# Fitting a helical minibinder to a bacterial lysozyme

A protein surface that mixes charges, polar groups and greasy patches poses an awkward problem: a binder must cover the grease while compensating every polar group it takes away from water. This site on a bacterial lysozyme was such a surface, with arginines and lysines beside a leucine, an isoleucine and several glycines.

Target sequence: MGYGYLIPKNEWDIYKNGITKEIAEELFLRKVPRFQENVQSKIKVDINQNQFDALVLLCYNIGEGNFNSSSVLKLVNGGSAPVYGNNIDNAWLAWNKSQGKVMQGIIKRRKCELNVYHKGVYEKW

The starting design was an 84-residue minibinder that met the site with two helices and the loop between them.

Starting sequence: MTRDEIIDAYLELEAEIEKANEKALNDARAAFPELSSFDPVMMAILGAIRYIFDGIKQALYALFLYLLELQRKEEEARNGGGNN

Predicted structure:
């Protein structure tokens, strides 16, 4: 095996990050039907397509367990969440932590999801 | 295991963890019927449950990535590796 292209350590770190992104995208595509089914089964009211898509994105990101018990779902179904002033944006934006810390990147994701929910604007974050 | 079998196993286990998370949250509400869902004690209990399950999911994901790397190395060894 006489080739000059051994992967240097720093290029290996970049390569590993690319693999992680690739598997994350594949997991998303494999998971989408499951999360669509979960959201469909929990919504008790008529919603439009962009509202459904936004709820699926939230459910995917926070997990079915957290979504199914969330104030967001309760408010969509016509319930109340007084701690959030019965405001779906406040309930949605409360999902802003990773490993116990508020993360600006997660806040940006929540805001993009809310743009889909309210306006049907599908922008990357 | 093949790559697809590793992914399928991960997705199945992750779905079971999500079911357990939901059950734990519902059981906590049922165990303290005198507390409203927005009582600070109830919110702390639910938050702790979510934190624990987030940790379990993170550990499962780490194991999954490790198993995928092992499978990738086995596949490279089987294919002979390098330039032919």
């Amino acid at each position: 095996m006489g080739y000059g292209y051994l992967i240097p350590k720093n290029e290996w770190d970049i390569y590993k990050n690319g693999i992680t992104k690739e598997i994350a995208e594949e997991l998303f595509l494999r998971k989408v039907p499951r999360f669509q089914e979960n959201v469909q089964s929990k919504i008790k009211v008529d919603i439009n397509q962009n509202q459904f898509d936004a709820l699926v994105l939230l459910c995917y990101n926070i997990g079915e367990g957290n979504f199914n018990s969330s104030s967001v779902l309760k408010l969509v179904n016509g319930g109340s969440a007084p701690v959030y002033g019965n405001n779906i944006d406040n309930a949605w934006l409360a999902w802003n932590k990773s490993q116990g810390k508020v993360m600006q990147g997660i806040i940006k994701r929540r805001k993009c999801e809310l743009n889909v929910y309210h306006k049907g604007v599908y922008e990357k974050w | 295991m093949t790559r697809d079998e590793i992914i399928d196993a991960y997705l199945e286990l992750e779905a079971e963890i999500e079911k357990a998370n939901e059950k734990a949250l519902n059981d906590a509400r049922a165990a303290f019927p005198e507390l409203s869902s927005f009582d600070p004690v109830m919110m702390a209990i639910l938050g702790a449950i979510r934190y624990i399950f987030d940790g379990i999911k993170q550990a499962l994901y780490a194991l999954f990535l490790y198993l995928l790397e092992l499978q990738r190395k086995e596949e490279e060894a089987r294919n002979g590796g390098g330039n032919n």

All structures and binding outcomes here came from computation, not from measurement. A script chose the mutations, always in the binder, and each mutant was built from and compared with the incumbent, the best design so far.

## Mutant 1

Phe38 to Tyr added a hydroxyl to a binder loop residue that rested on the target's Ala81, Pro82 and Val83. Predicted affinity held steady, so the starting design stayed. Tyrosine kept all three contacts, and its hydroxyl found no steady partner.

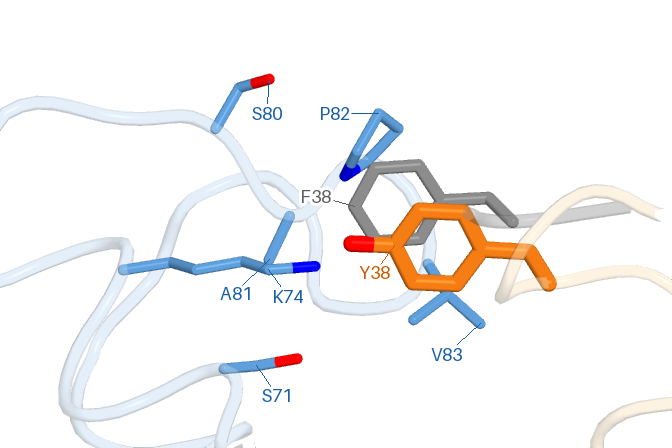
Phe38 to Tyr near target Ala81, Pro82 and Val83, with the old side chain gray, the new one orange and target residues blue. In every panel, a dashed line is a polar contact in that particular model; the discussion ignores those that don't recur across predictions.

## Mutant 2

Phe38 to Tyr returned with Leu25 to Phe and Leu65 to Tyr. In helix 1, Leu25 had grazed target Gly65, Asn66 and Ser69; in helix 2, Leu65 had brushed target Ile23. The predicted effect on binding was severely detrimental. No reliable pose emerged, and because Tyr38 alone had been harmless, suspicion fell on the new helix aromatics.

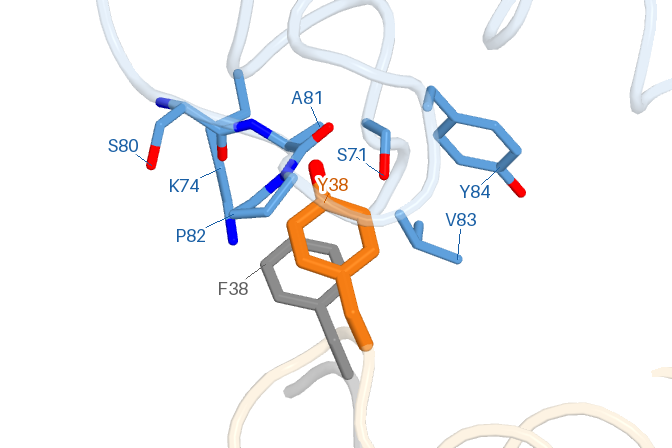
Phe38 to Tyr, overlaid on the earlier pose, near target Ala81, Pro82 and Val83.

## Mutant 3

Glu22 to Thr shortened a helix 1 side chain that lay against target Gly65 and Asn68 and hydrogen-bonded to the latter. This left a weaker predicted binder. Its placement was uncertain, but threonine probably could not reach Asn68, and it is also a poorer helix former.

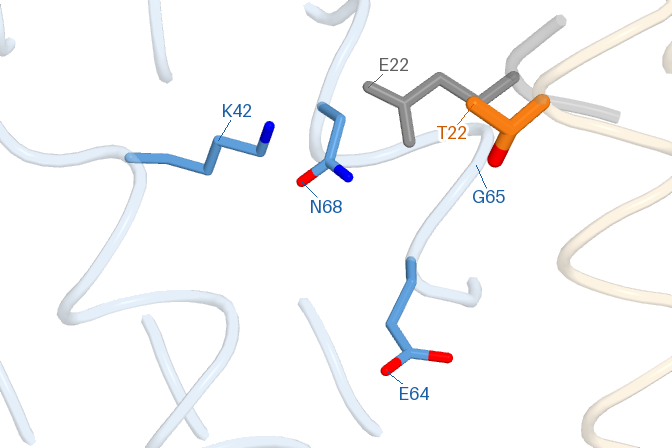
Glu22 to Thr near target Gly65 and Asn68.

## Mutant 4

Leu25 to Phe and Leu65 to Tyr again enlarged the two lightly touching leucines, this time alone. For binding, the pair was predicted to be far inferior to the incumbent. The pose was again unresolved. Perhaps one ring lacked room, though this mutant could not say which.

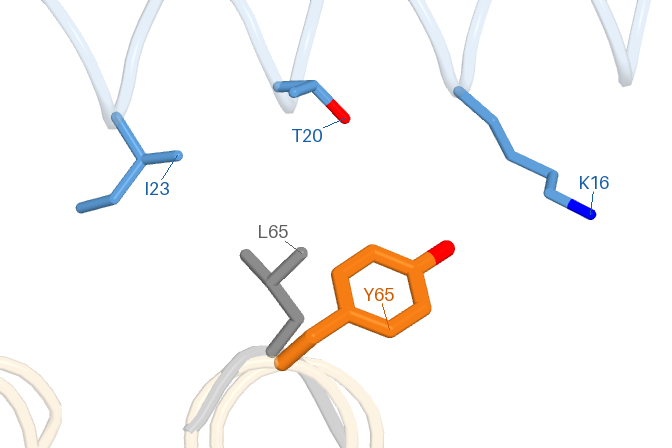
Leu65 to Tyr, overlaid on the earlier pose, near target Lys16, Thr20 and Ile23.

## Mutant 5

Asp54 to Glu lengthened a helix 2 acid that had no persistent target contact. Binding was expected to be weaker than the incumbent's. No dependable pose resulted, and the contacts offered no explanation.

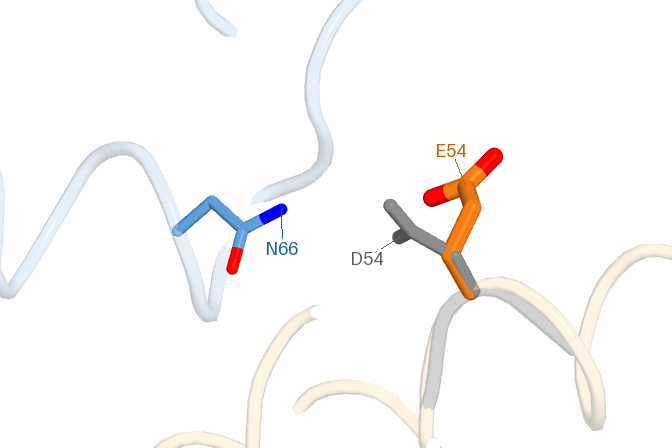
Asp54 to Glu, overlaid on the earlier pose, near target Asn66.

## Mutant 6

Leu11 to Asp put a charge in helix 1 where leucine had nestled against target Leu27, Arg30 and Lys31. Predicted affinity fell sharply, and the model could not place the binder with confidence. Despite the positive neighbors, this spot probably needed a nonpolar group to cover Leu27 and the hydrocarbon stems of the two basic residues.

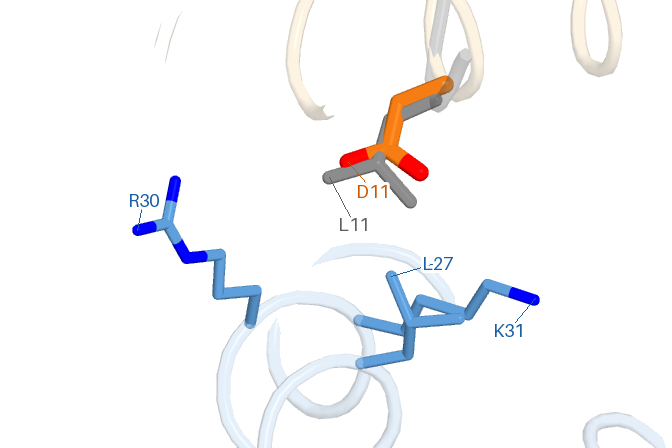
Leu11 to Asp, overlaid on the earlier pose, near target Leu27, Arg30 and Lys31.

## Mutant 7

Asp8 to Ala replaced a helix 1 acid paired with target Arg30, while Phe38 to Met replaced the ring on target Ala81, Pro82 and Val83. The computed effect was strongly detrimental, with no settled pose. Losing either the salt bridge or the flat packing surface could have been responsible.

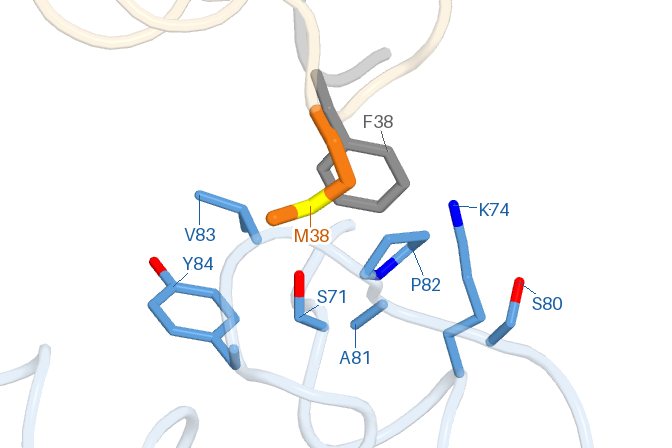
Phe38 to Met, overlaid on the earlier pose, near target Ala81, Pro82 and Val83.

## Mutant 8

Glu18 to Asn and Gln58 to Asn shortened one side chain in each helix. Glu18 had touched target Gly63 and hydrogen-bonded to the backbone of Glu64 and Gly65; Gln58 had leaned on and hydrogen-bonded to target Gln99. Together they left a much weaker predicted binder without a trustworthy pose. Either asparagine may have fallen short of its partners.

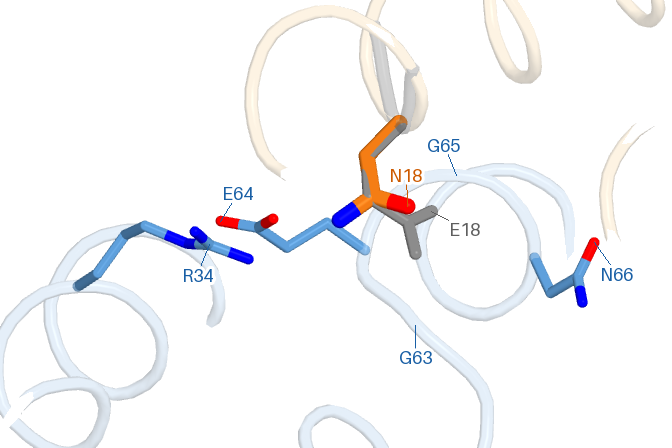
Glu18 to Asn, overlaid on the earlier pose, near target Gly63, Glu64 and Gly65.

## Mutant 9

Gln58 to Tyr replaced the same partner of target Gln99, alongside Gly81 to Ala in the binder's tail, which had no steady contact. Predicted binding was on par with the incumbent, which stayed. Tyr58 only skimmed Gln99 and the new alanine stayed free, suggesting that the Gln58 hydrogen bond was dispensable here.

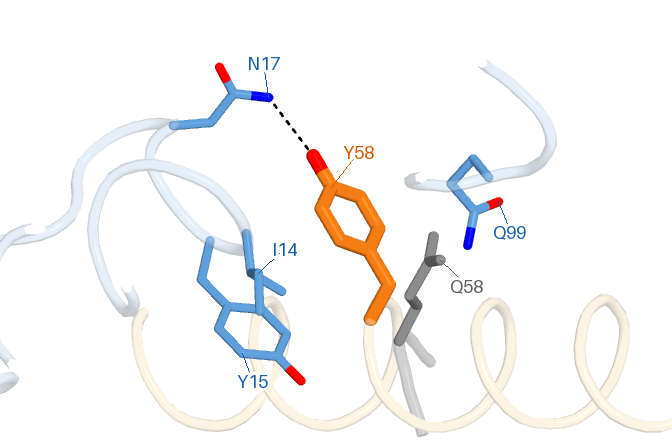
Gln58 to Tyr near target Tyr15, Asn17 and Gln99.

## Mutant 10

Phe38 to Tyr, at the target's Ala81–Val83 patch, was combined with Asn83 to His at a tail position lacking steady contacts. Expected binding was stronger than the incumbent's, and both mutations were carried forward. Tyr38 kept its packing and now hydrogen-bonded to target Ser71, while His83 stayed unattached. That bond may have helped, but Tyr38 alone had been neutral, and the contacts did not reveal the histidine's role.

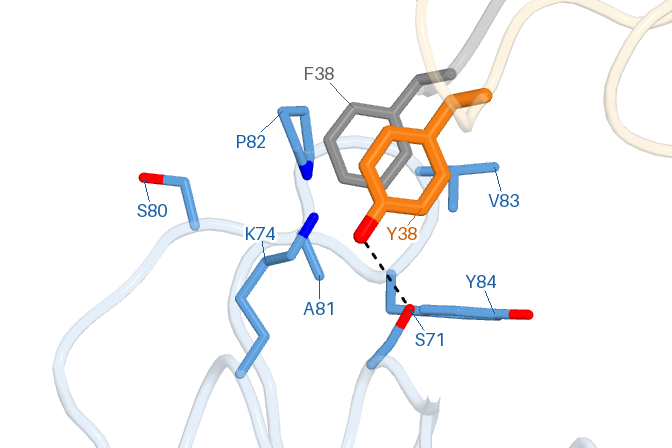
Phe38 to Tyr near target Ser71, Ala81, Pro82 and Val83.

## Mutant 11

Ala15 to Asp changed a helix 1 residue just touching target Arg34, and Phe64 to Ile removed a helix 2 ring from target Ile23 and Leu27. Predicted affinity went down. Asp15 formed a salt bridge with Arg34 but sat near the target's negative Glu64, and Ile64 made no lasting contact. Repulsion, lost packing or both presumably outweighed the new bridge.

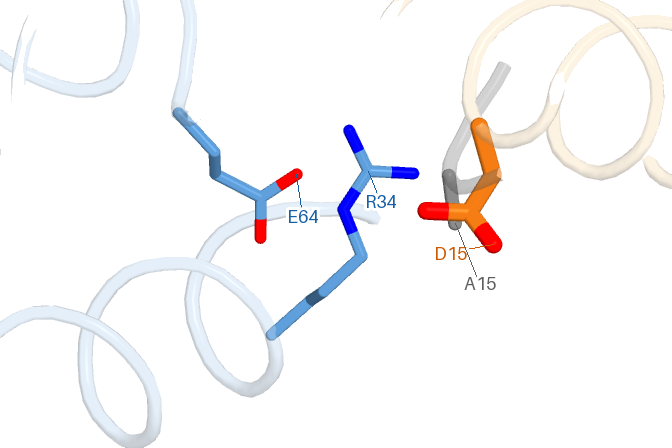
Ala15 to Asp near target Arg34 and Glu64.

## Mutant 12

Leu11 to Ile reshaped the residue lying on target Leu27, Arg30 and Lys31, whose backbone also hydrogen-bonded to target Arg34. The predicted effect was favorable, and this became the incumbent. The contacts were unchanged and did not explain the gain, though isoleucine's branching may have fitted the nonpolar patch better.

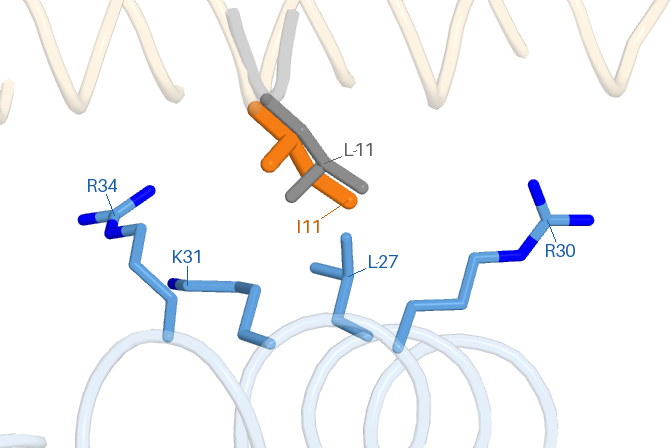
Leu11 to Ile near target Leu27, Arg30, Lys31 and Arg34.

## Mutant 13

Ser37 to Asp, Arg50 to Ile and Leu65 to Tyr came together. Ser37, in the loop, had grazed target Lys74; Arg50, in helix 2, had lain against target Asn66 and Trp95; Leu65 by now had no steady partner. The trio made a stronger predicted binder, and all three were kept.

Asp37 formed a salt bridge with Lys74, Ile50 preserved the packing without a charge, and Tyr65 reached target Gly18 and Ile19. Elsewhere, binder Leu25 and Arg29 gained contacts with target Ser69, and binder Tyr61 with target Tyr15, while binder Asp4 lost its bridge to target Arg30. No single mutation could be credited, but Tyr65 being tolerated pointed toward Phe25 as the trouble in mutants 2 and 4.

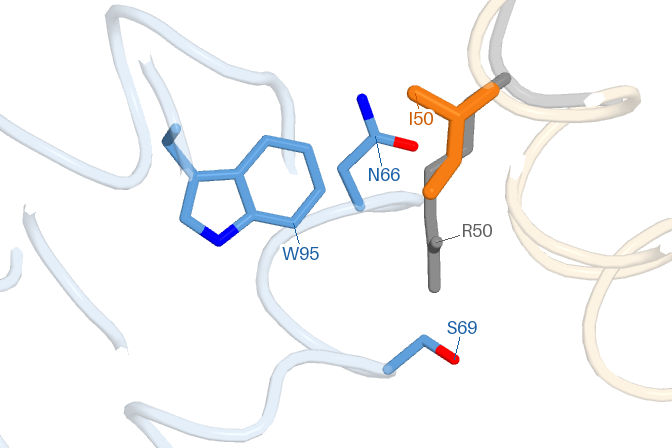
Arg50 to Ile near target Asn66, Ser69 and Trp95.

## Mutant 14

Ala15 to Tyr enlarged the residue brushing target Arg34, and Ile50 to Leu reshaped the one on target Asn66 and Trp95. Predicted binding was far inferior to the incumbent's. The new tyrosine lay against Arg34 and Leu50 kept both partners. However, binder Gln58 lost its hydrogen bond to target Gln99, binder Asp54 gained one, and binder Tyr61 left target Tyr15. Either mutation may have nudged helix 2 out of place.

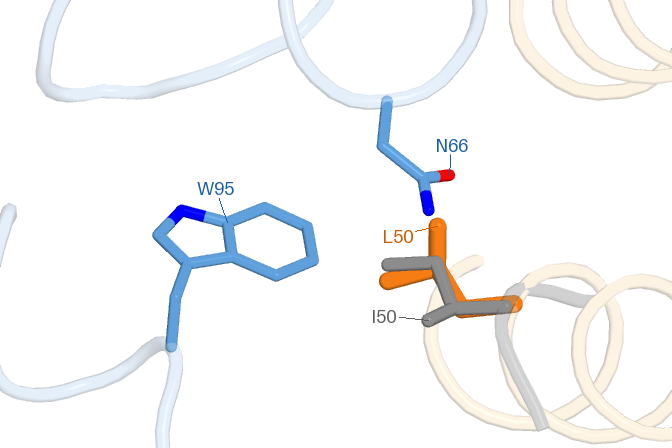
Ile50 to Leu near target Asn66 and Trp95.

## Mutant 15

Glu18 to Ile replaced the acid that touched target Gly63 and Glu64 and hydrogen-bonded to the backbone of Glu64 and Gly65. Binding was expected to be much weaker than the incumbent's. No credible pose remained. Isoleucine cannot accept hydrogen bonds from backbone amides, and those bonds apparently mattered more than any repulsion between the two glutamates.

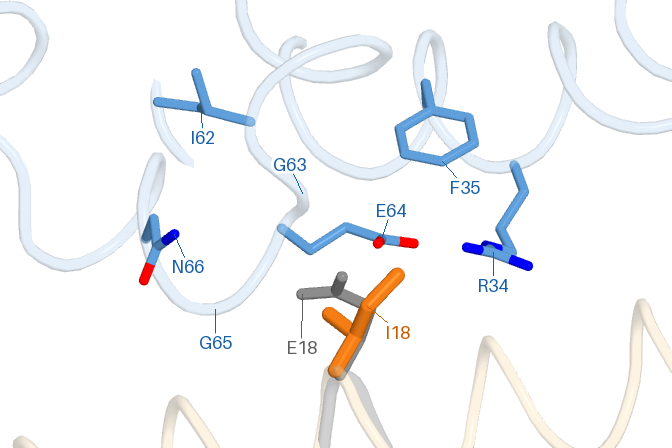
Glu18 to Ile, overlaid on the earlier pose, near target Gly63, Glu64 and Gly65.

## Mutant 16

Tyr10 to Lys, Glu22 to Lys and Asp54 to Pro altered three contacts. Tyr10 had covered target Leu27, Glu22 had held target Gly65 and Asn68, and Asp54 now hydrogen-bonded to the backbone of target Gln99. Predicted affinity dropped steeply, leaving the pose undetermined. Extra positive charge facing a basic surface and a proline inside helix 2 were both plausible causes.

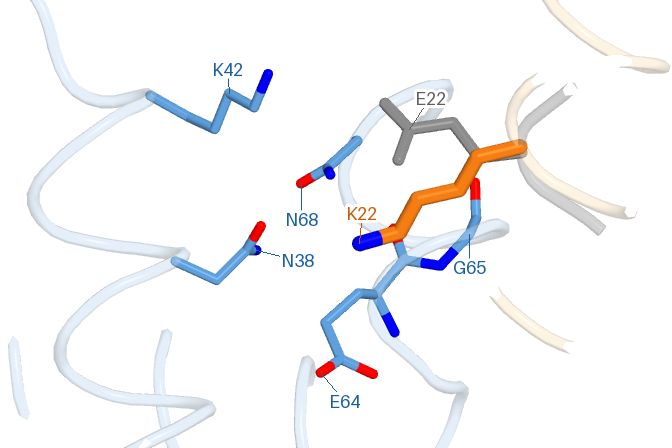
Glu22 to Lys, overlaid on the earlier pose, near target Lys42, Gly65 and Asn68.

## Mutant 17

Asp8 to Asn neutralized the salt-bridge partner of target Arg30, and Tyr38 to Phe removed the hydroxyl bonded to target Ser71. The modelled effect on binding was detrimental. Asn8 still hydrogen-bonded to Arg30 and Phe38 kept its packing, but the original bridge and the Ser71 bond were gone. New bridges from binder Asp4 to Arg30 and binder Glu22 to target Lys42 apparently did not compensate.

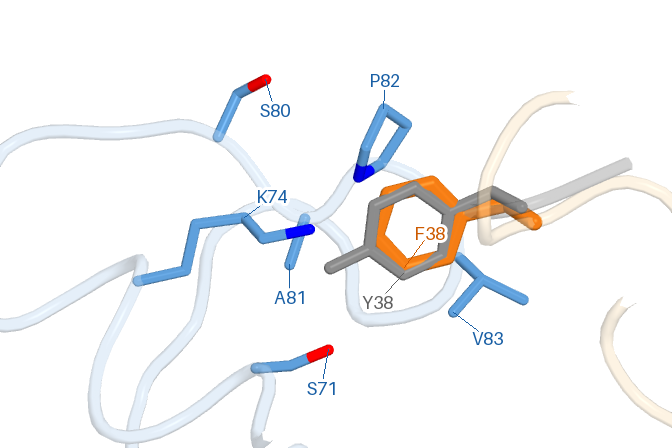
Tyr38 to Phe near target Ser71, Ala81, Pro82 and Val83.

## Mutant 18

Glu22 to Pro replaced the partner of target Gly65 and Asn68, while Leu68 to Met changed a helix 2 residue resting on target Ile23. The pair left a far weaker predicted binder with no clear pose. Proline, which disrupts helices and lacks a polar side chain, was the likelier cause, though it was not tested alone.

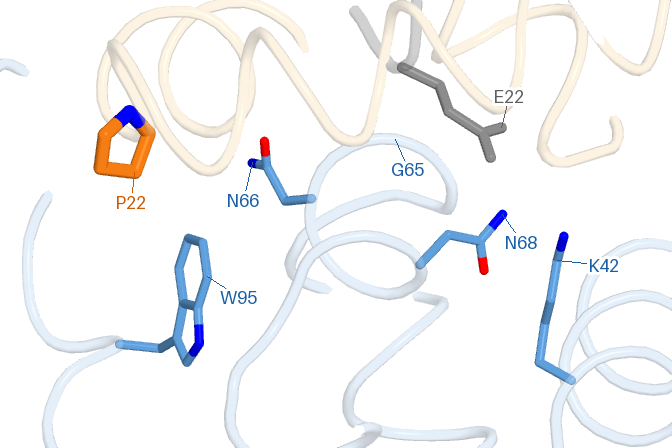
Glu22 to Pro, overlaid on the earlier pose, near target Gly65 and Asn68.

## Mutant 19

Ile11 to Asn made the residue on target Leu27, Arg30 and Lys31 polar, and Tyr38 to Val shrank the one on target Ser71 and Ala81–Val83. For binding, this mutant was predicted to be far inferior to the incumbent. Asn11 had only a backbone hydrogen bond to target Arg34, and Val38 retained just Pro82 and Val83. Binder Arg29 and Gln58 also lost hydrogen bonds. Thinner packing at two distant spots probably loosened the whole interface.

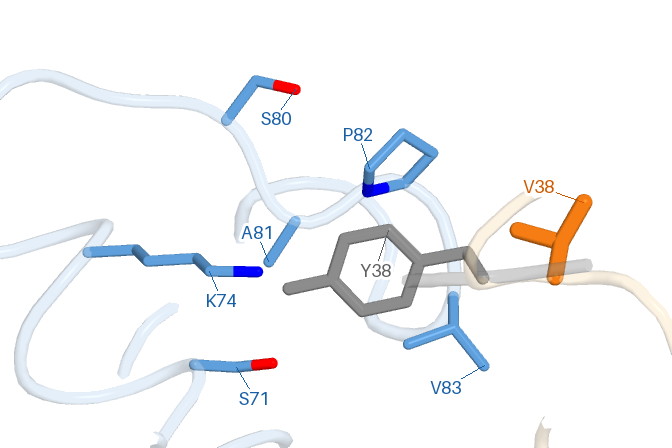
Tyr38 to Val near target Ser71, Ala81, Pro82 and Val83.

## What this target wants

The best design was mutant 13, carrying Leu11 to Ile, Ser37 to Asp, Phe38 to Tyr, Arg50 to Ile, Leu65 to Tyr and Asn83 to His. Its predicted binding was far better than the starting design's, and its interface was modelled with confidence.

Final sequence: MTRDEIIDAYIELEAEIEKANEKALNDARAAFPELSDYDPVMMAILGAIIYIFDGIKQALYALFYYLLELQRKEEEARNGGGHN

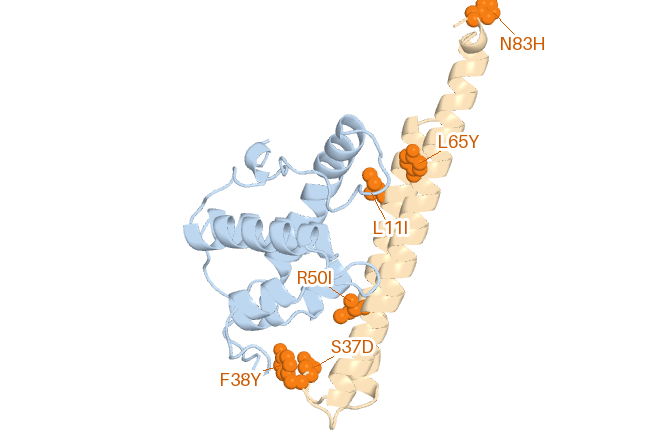
The final complex, with the target pale blue, the binder pale orange and side chains that differ from the start as orange spheres.

The clearest preferences lay in binder helix 1. The predictions favored a nonpolar residue at position 11, isoleucine over leucine, against target Leu27, Arg30 and Lys31. They also favored glutamates at 18 and 22, reaching the target's Glu64–Gly65 backbone and Asn68.

With evidence mostly from combined mutations, they favored binder acids at 8 and 37 facing target Arg30 and Lys74, and an aromatic at 38 on target Ala81–Val83, with tyrosine able to reach Ser71. In helix 2, the preferred design placed Ile50 on target Asn66 and Trp95, Phe64 on Leu27, and Tyr65 on Gly18 and Ile19.

The predictions argued against polar residues at binder position 11, against losing either glutamate at 18 or 22, and against lengthening Asp54. More tentatively, they disfavored a ring at 25, anything larger than alanine at 15 and prolines within the helices. A nearby opposite charge was not reason enough to add an acid, particularly where it displaced nonpolar packing.